# Fitting a minibinder to a DUF937 domain

How can a small protein cover a patch of leucines, isoleucines and phenylalanines while accommodating the lysines and asparagines among them? Hydrophobic side chains favor burial, whereas polar groups need water or a hydrogen-bond partner. This is the problem posed by a largely helical site on a DUF937 domain-containing protein from Sporocytophaga.

Target sequence: MIDQILKIAKDNLGPVLQQKEQLNSQQIDKTMEVAGESFNGGLKSMASSGNVNQLLNLFNGKSDPEGKQNFSNSIMKKFVPSLASKLGIDEAKAQSIGNSVVPFLLDKFSTEGGQAKDSGDLLKKFGIGGVGSITEKIGGFFK

Starting binder, with three helices and 63 residues: NPITKREVAKKVLAEVVGDEELDEAYSIVDNYYDGLNDDSIFTEDNIDELTDLVTLITIVVTQ

Folding the sequences together gives this model.
């Protein structure tokens, strides 16, 4: 899963959510849980909608404002109703919370993708171990 | 024997994702290359591109 990224998000955004949105610690924990689920749903939605090229641009750190908007919207579409339901808050407040949380997750997605020199290390950050070197596997088809 | 970028991506995904995720992974590869209308032959210049694509798809289907 993306648990390491969500822990960093909690550490960096927790105080902001407490001060700006008056969330307690339990609500912040639930917010991060919903954020992770909505991020994963957004990934799957983008891939199934034929927008893998936009995900790749963001993953590689390439500029694609339209792709960033599409991914953000895909996440927010799941995040807002789910958070409103889980915290018992209105959707306007859930939207305000998402406006802080979702851009942070997108930035981490692009940063982790663009900085990875070893696909095995990157996959571990997403909770995927034991895959080995994807670069070496692909290179084996050359010659 | 020339091999397309699409075929390389699929063969490597078969080594790194589980059988349960493989149909989804193949669908994503096909949608990507169909959208680009690109069935060009794999070359050394494509290694980084394919690495990024296969890595991203592995992340997507494993979530």
């Amino acid at each position: 899963m993306i648990d390491q990224i969500l822990k960093i998000a909690k550490d960096n955004l927790g105080p902001v959510l407490q001060q700006k949105e008056q969330l307690n610690s339990q609500q912040i924990d639930k917010t991060m849980e919903v954020a992770g689920e909505s991020f994963n749903g957004g990934l799957k939605s983008m891939a199934s909608s034929g927008n893998v090229n936009q995900l790749l641009n963001l993953f590689n750190g390439k500029s694609d404002p339209e792709g960033k908007q599409n991914f953000s919207n895909s996440i927010m579409k799941k995040f807002v109703p789910s958070l409103a339901s889980k915290l018992g808050i209105d959707e306007a407040k859930a939207q305000s919370i998402g406006n802080s949380v979702v851009p942070f997750l997108l930035d981490k997605f692009s940063t982790e993708g663009g900085q990875a020199k070893d696909s095995g290390d990157l996959l571990k950050k997403f909770g995927i171990g034991g895959v080995g070197s994807i670069t070496e596997k692909i290179g084996g088809f050359f010659k | 024997n020339p091999i397309t970028k699409r075929e390389v991506a699929k063969k490597v995904l078969a080594e790194v994702v589980g059988d349960e995720e493989l149909d989804e992974a193949y669908s994503i590869v096909d949608n990507y290359y169909d959208g680009l209308n690109d069935d060009s032959i794999f070359t050394e210049d494509n290694i980084d591109e394919l690495t990024d694509l296969v890595t991203l798809i592995t992340i997507v289907v494993t979530q």

All structures and binding effects here are computed, and none has been tested experimentally. Each variant changes the binder and is compared with the parent, the best design so far.

## 1. V16S and L53M

Binder V16 rests against target V131 and K137, and binder L53 against target L56. Does a variant with V16S and L53M outperform the parent?

Prediction: No, it underperforms. Both new side chains only graze the target, and binder E15 loses its salt bridge to target K137. Looser hydrophobic packing may be responsible.

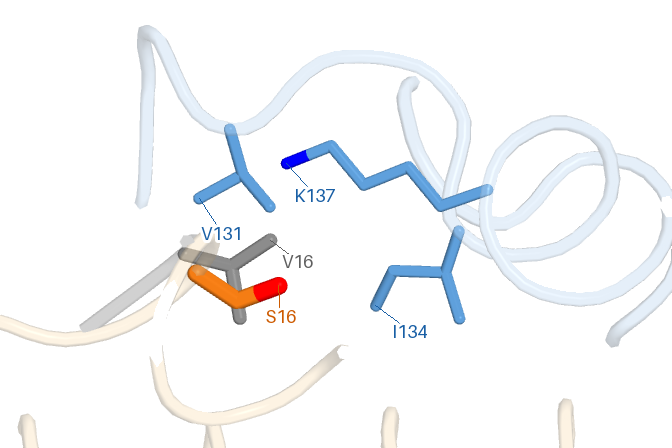
V16S beside target V131, I134 and K137, with the old side chain gray, the new one orange and target residues blue. These views use one predicted model apiece and draw its polar contacts as dashes; the discussion ignores those that don't recur across predictions.

## 2. E15V and V60N

Binder E15 forms a salt bridge with target K137, while binder V60 touches target K44. Do E15V and V60N favor or disfavor complex formation?

Prediction: They strongly disfavor it. V15 keeps only a packing contact. N60 hydrogen-bonds with target L43 and K44, but binder L56 loses target F109. The new bonds may not repay the cost of burying an amide, though either change could be at fault.

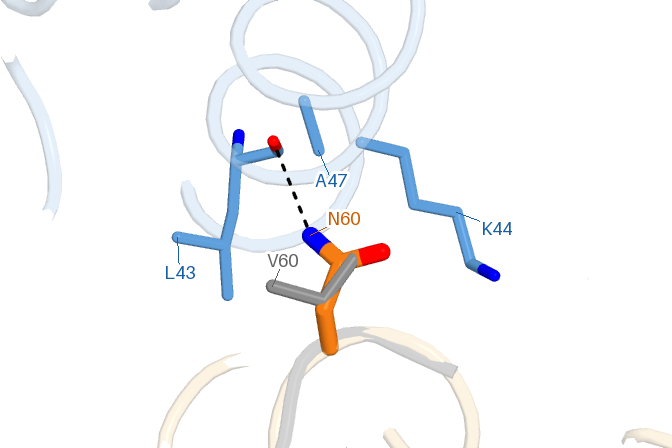
V60N near target L43, K44 and A47.

## 3. V16L and Q63E

Binder V16 contacts target V131 and K137, and the terminal Q63 lies against target N40. Is binding worse or better with V16L and Q63E?

Prediction: Worse. L16 shifts to target I134, and E63 hydrogen-bonds to target N40 and the M1 backbone. Binder D52 and T58 lose contacts, so disturbed packing along helix 3 may outweigh these gains.

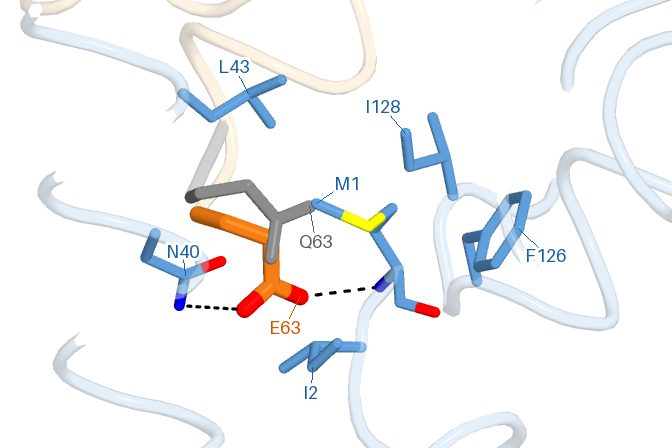
Q63E near target M1, N40 and F126.

## 4. I3Q

Binder I3, in the opening loop, touches target F141. Would swapping the parent for the I3Q variant improve binding?

Prediction: No, it is a lateral move. Glutamine also reaches F141, suggesting that this contact does not require a hydrophobic residue. The parent stays.

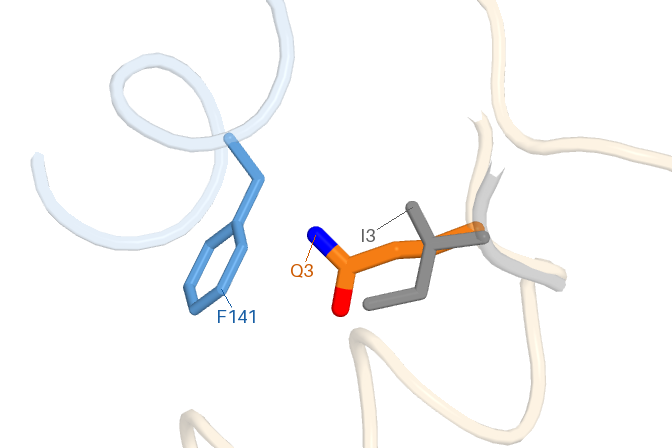
I3Q beside target F141.

## 5. D52S

Binder D52, on helix 3, sits against target N60. In which direction, if any, does D52S move binding?

Prediction: Upward. Serine hydrogen-bonds to that asparagine, and a small neutral hydroxyl is probably easier than a carboxylate to accommodate beside the hydrophobic patch. This variant becomes the parent.

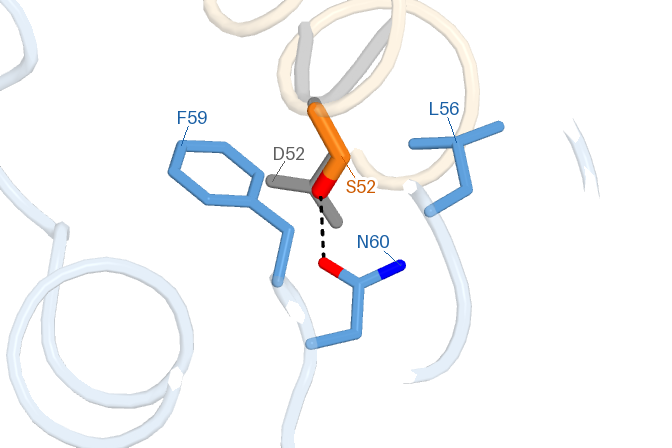
D52S with target L56, F59 and N60.

## 6. E44Y and L56F

Binder E44 touches target F142, and binder L56 nestles among target L55, L56, F59 and F109. Does combining E44Y and L56F beat the parent?

Prediction: No, it falls short. Y44 retains its partner, while F56 trades target F109 for L43. Binder V54 and T55 lose target I138 and F59, respectively, hinting that the added bulk displaces helix 3.

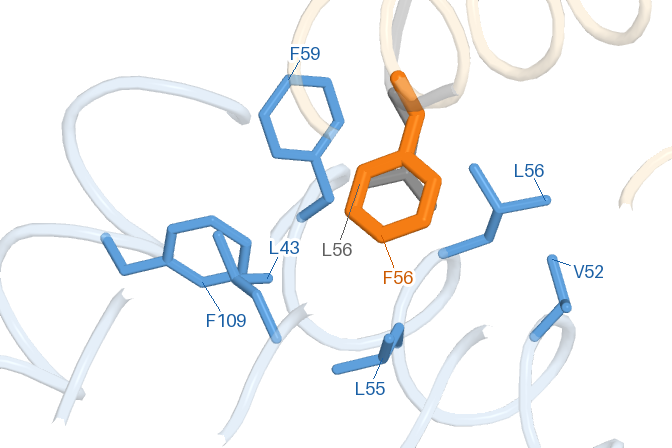
L56F among target L43, L55, L56, F59 and F109.

## 7. V16R and Q63H

Binder V16 meets target V131 and K137. In this parent, Q63 hydrogen-bonds to target N40 and the M1 backbone. Is the complex favored or disfavored by V16R and Q63H?

Prediction: Disfavored. R16 reaches target I134 and bonds to the G132 backbone, while H63 exchanges the N40 bond for one to the target F126 backbone. Binder I28, V54 and T58 each lose a hydrophobic partner, which may explain the decline.

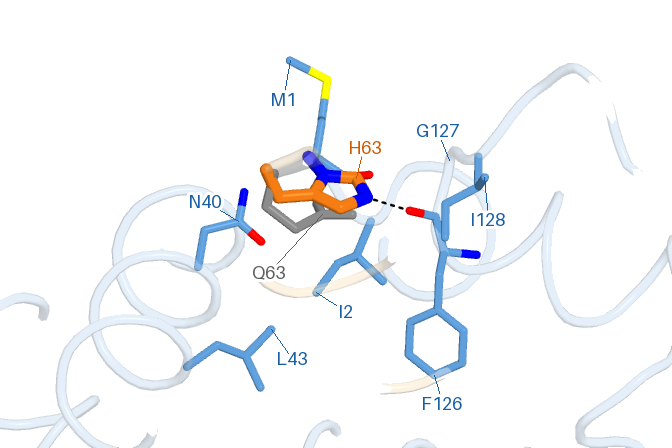
Q63H near target M1, N40 and F126.

## 8. G35Q and L53F

Binder G35, on helix 2, has no consistent partner, and binder L53 touches target L56. Do G35Q and L53F make binding worse or better?

Prediction: Better. Q35 hydrogen-bonds to the backbone of target G50, although F53 only brushes target V52 and L56, and binder V60 loosens its contacts. The new bond or replacing a helical glycine could help, but neither change is tested alone. Both carry forward.

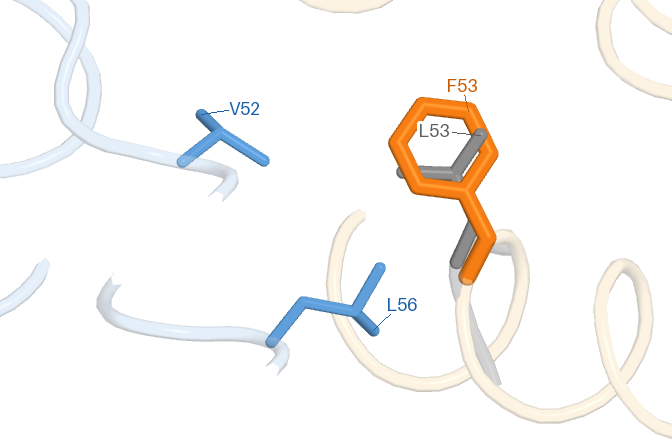
L53F beside target V52 and L56.

## 9. E15Q and E44W

Binder E15 pairs with the charge of target K137, and binder E44 lies against target F142. Would adopting E15Q and E44W improve the design?

Prediction: No, binding is about level. The salt bridge disappears and W44 adds target G139. Binder I3 and V8 move from target F141 to F142, so contacts seem mainly redistributed. Neither change is kept.

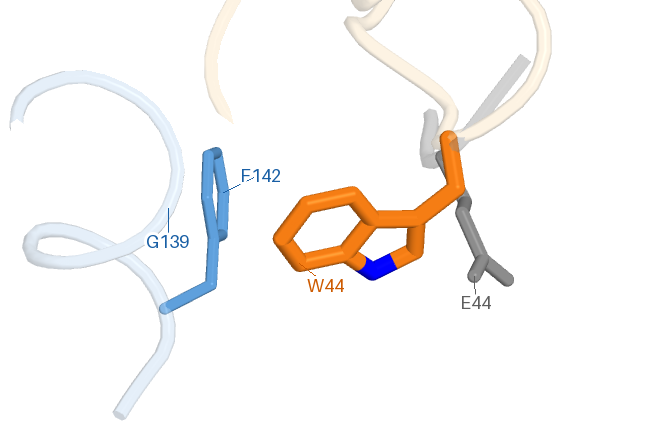
E44W beside target G139 and F142.

## 10. V8I and I59Y

Binder V8 contacts target I138 and F141, and binder I59 meets target F59, L123 and F126. Which way, if any, does binding go with V8I and I59Y?

Prediction: Downward. I8 keeps both partners. Y59 gains target I2, L43, I128 and a hydrogen bond to N40, but leaves F59 and L123. Binder T58 and T62 also lose contacts, suggesting a poorer fit at the end of helix 3.

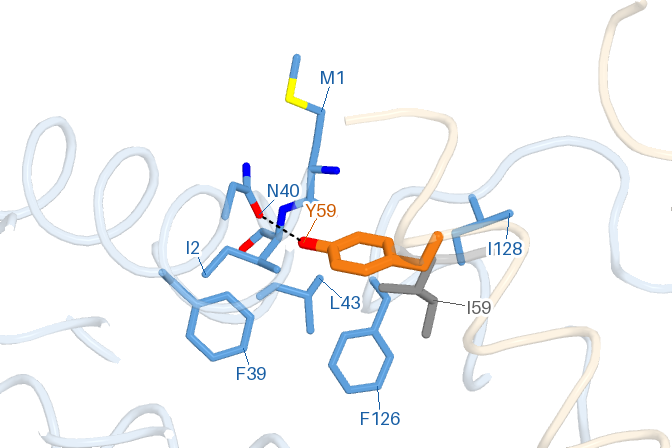
I59Y near target I2, N40, L43, F126 and I128.

## 11. L50F and I57Q

Binder L50 leans on target I138, whereas binder I57 scarcely reaches target V52. Is the variant with L50F and I57Q superior to the parent?

Prediction: No, it is far inferior. Both positions keep their partners, so direct contacts explain little. Binder V8, I28 and Y32 each lose a target contact, perhaps because the binder's own helices pack differently.

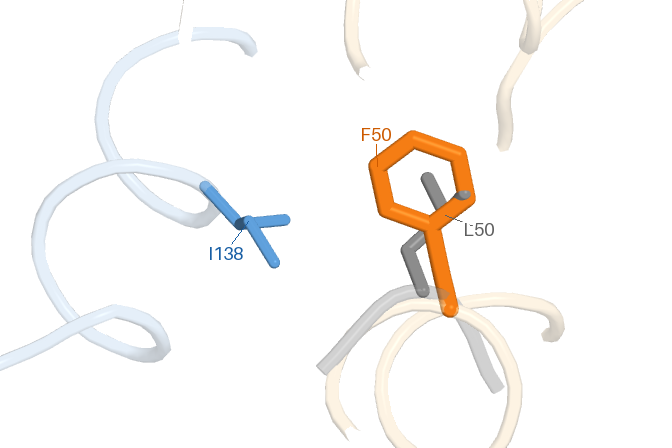
L50F beside target I138.

## 12. L56M

Binder L56 fills the space between target L55, L56, F59 and F109. Does L56M favor or disfavor association?

Prediction: It strongly disfavors it. Methionine keeps three partners but misses F109, as phenylalanine did. Hydrophobicity alone appears insufficient, and this pocket probably suits leucine's branched shape.

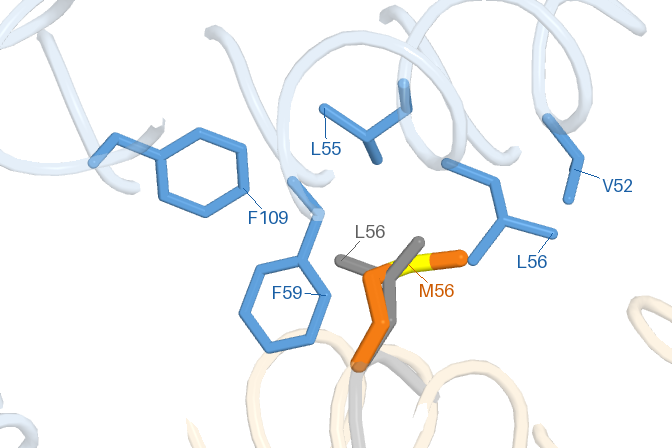
L56M among target L55, L56, F59 and F109.

## 13. K11Q

Binder K11, on helix 1, lies against target F141. Is binding worse or better with K11Q?

Prediction: Neither; it is essentially unchanged. Glutamine preserves the contact, so the positive charge seems dispensable. The parent stays.

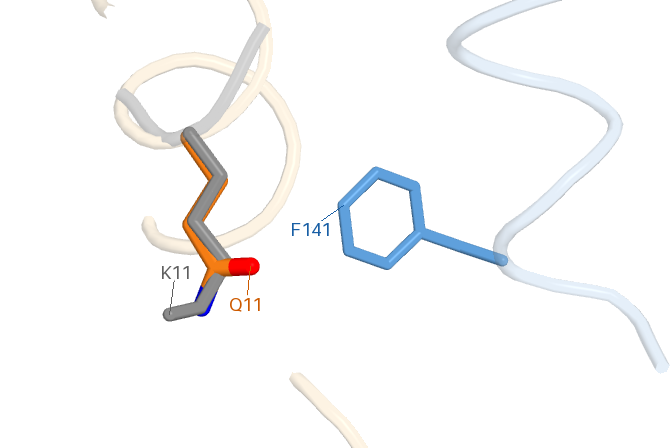
K11Q beside target F141.

## 14. V8L and T51Q

Binder V8 touches target I138 and F141, and binder T51 touches target T135. Would switching to V8L and T51Q be an improvement?

Prediction: No, it is a sideways step. L8 retains only F141, Q51 moves to target I134, and several nearby contacts vanish. The contacts do not explain why this costs so little. Neither change is retained.

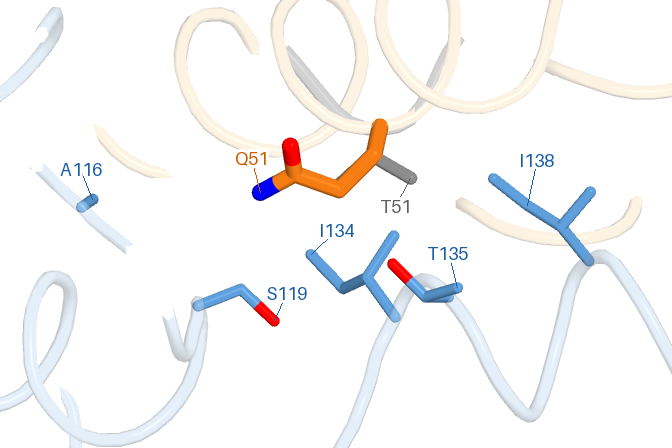
T51Q near target I134, T135 and I138.

## 15. E15Y

Binder E15 both packs against target K137 and forms a salt bridge with it. What direction of change in binding, if any, follows from E15Y?

Prediction: No clear shift. Tyrosine lies against the lysine without pairing charges, suggesting that the salt bridge is replaceable. The parent keeps E15.

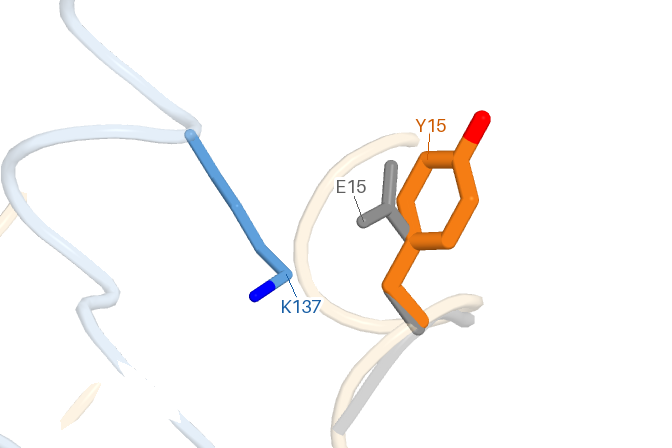
E15Y beside target K137.

## 16. K11W

Binder K11 has target F141 as its one steady partner. Does the K11W variant outperform the parent?

Prediction: No, it is on par and is not adopted. Tryptophan finds no additional partner, and binder E15 packs less closely against target K137. Position 11 seems tolerant of both size and polarity.

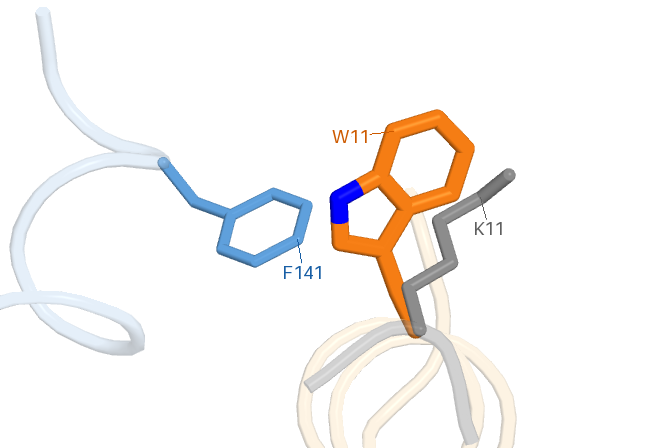
K11W beside target F141.

## 17. F53I and Q63D

Binder F53 skims target V52 and L56, while binder Q63 hydrogen-bonds to target N40. Do F53I and Q63D help or hinder complex formation?

Prediction: They hinder it. I53 sits more firmly against target L56, but the shorter D63 loses the bond to N40. That loss may contribute, as may binder V8 leaving target I138, despite new contacts along helix 3.

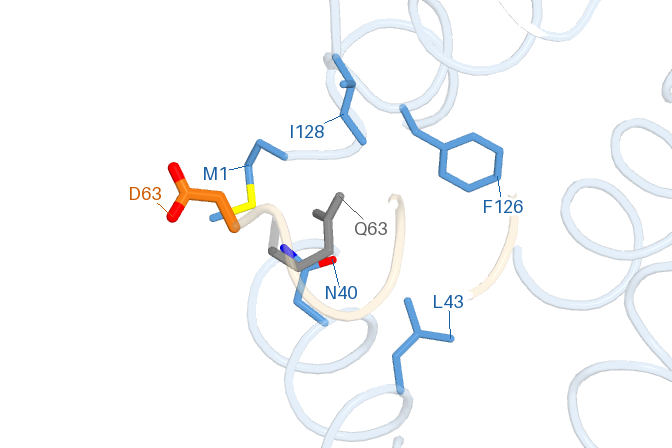
Q63D near target M1 and N40.

## 18. V60I and T62L

Binder V60 lightly contacts target L43, K44, A47 and L55, and binder T62 rests on target I128. Is binding worse or better with V60I and T62L?

Prediction: Better. I60 settles against target L43 and A47, and L62 keeps I128. Slightly larger aliphatic side chains plausibly cover these surfaces more fully, though their separate contributions are unknown. Both changes are kept.

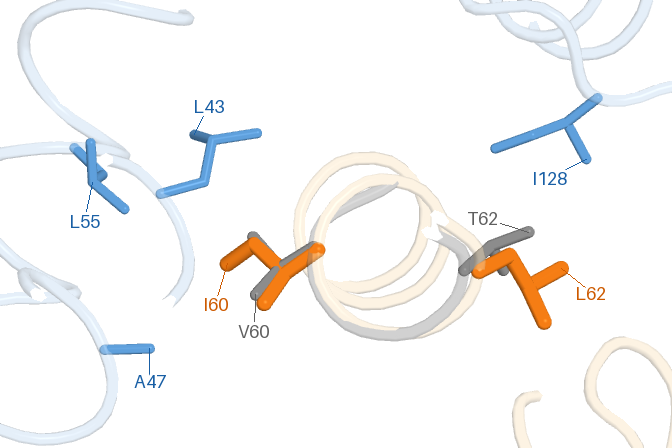
V60I and T62L with target L43, A47, L55 and I128.

## What this target wants from a binder

The best design carries G35Q, D52S, L53F, V60I and T62L. It is predicted to bind far better than the starting binder, with a confidently modeled interface.

Final sequence: NPITKREVAKKVLAEVVGDEELDEAYSIVDNYYDQLNDDSIFTEDNIDELTSFVTLITIIVLQ

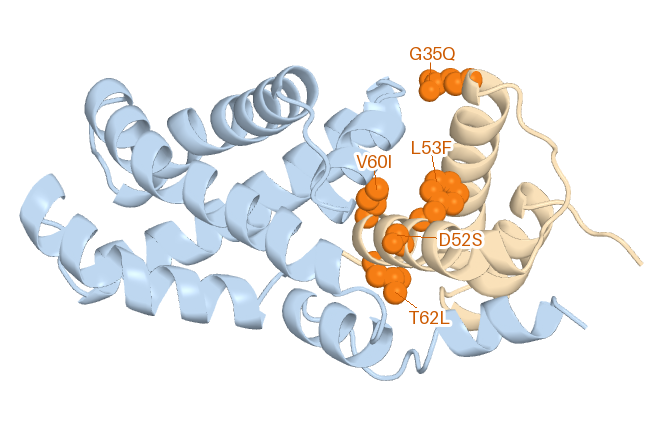
The final complex, with the target pale blue, the binder pale orange and side chains that differ from the start as orange spheres.

The predictions favor a closely fitted, mostly hydrophobic helix 3. The clearest evidence supports leucine at binder position 56, reaching target F109, and a small neutral serine at 52, bonding to target N60. Paired changes support aliphatic I60 against target L43 and A47 with L62 against target I128, and Q35 bonding to the target G50 backbone alongside binder F53.

Binder L50 against target I138, I59 against target F59, L123 and F126, and V16 against target V131 are worth preserving, as are I57 and Q63. Every variant replacing them has poorer predicted binding, although always with a second change. Binder positions 3, 11 and 15 tolerate quite different side chains without predicted gain.

The models argue against methionine at 56 and, less directly, against aromatic bulk at 50, 56 or 59 and polar amides at 57 or 60. They also discourage adding hydrogen bonds at the expense of hydrophobic packing.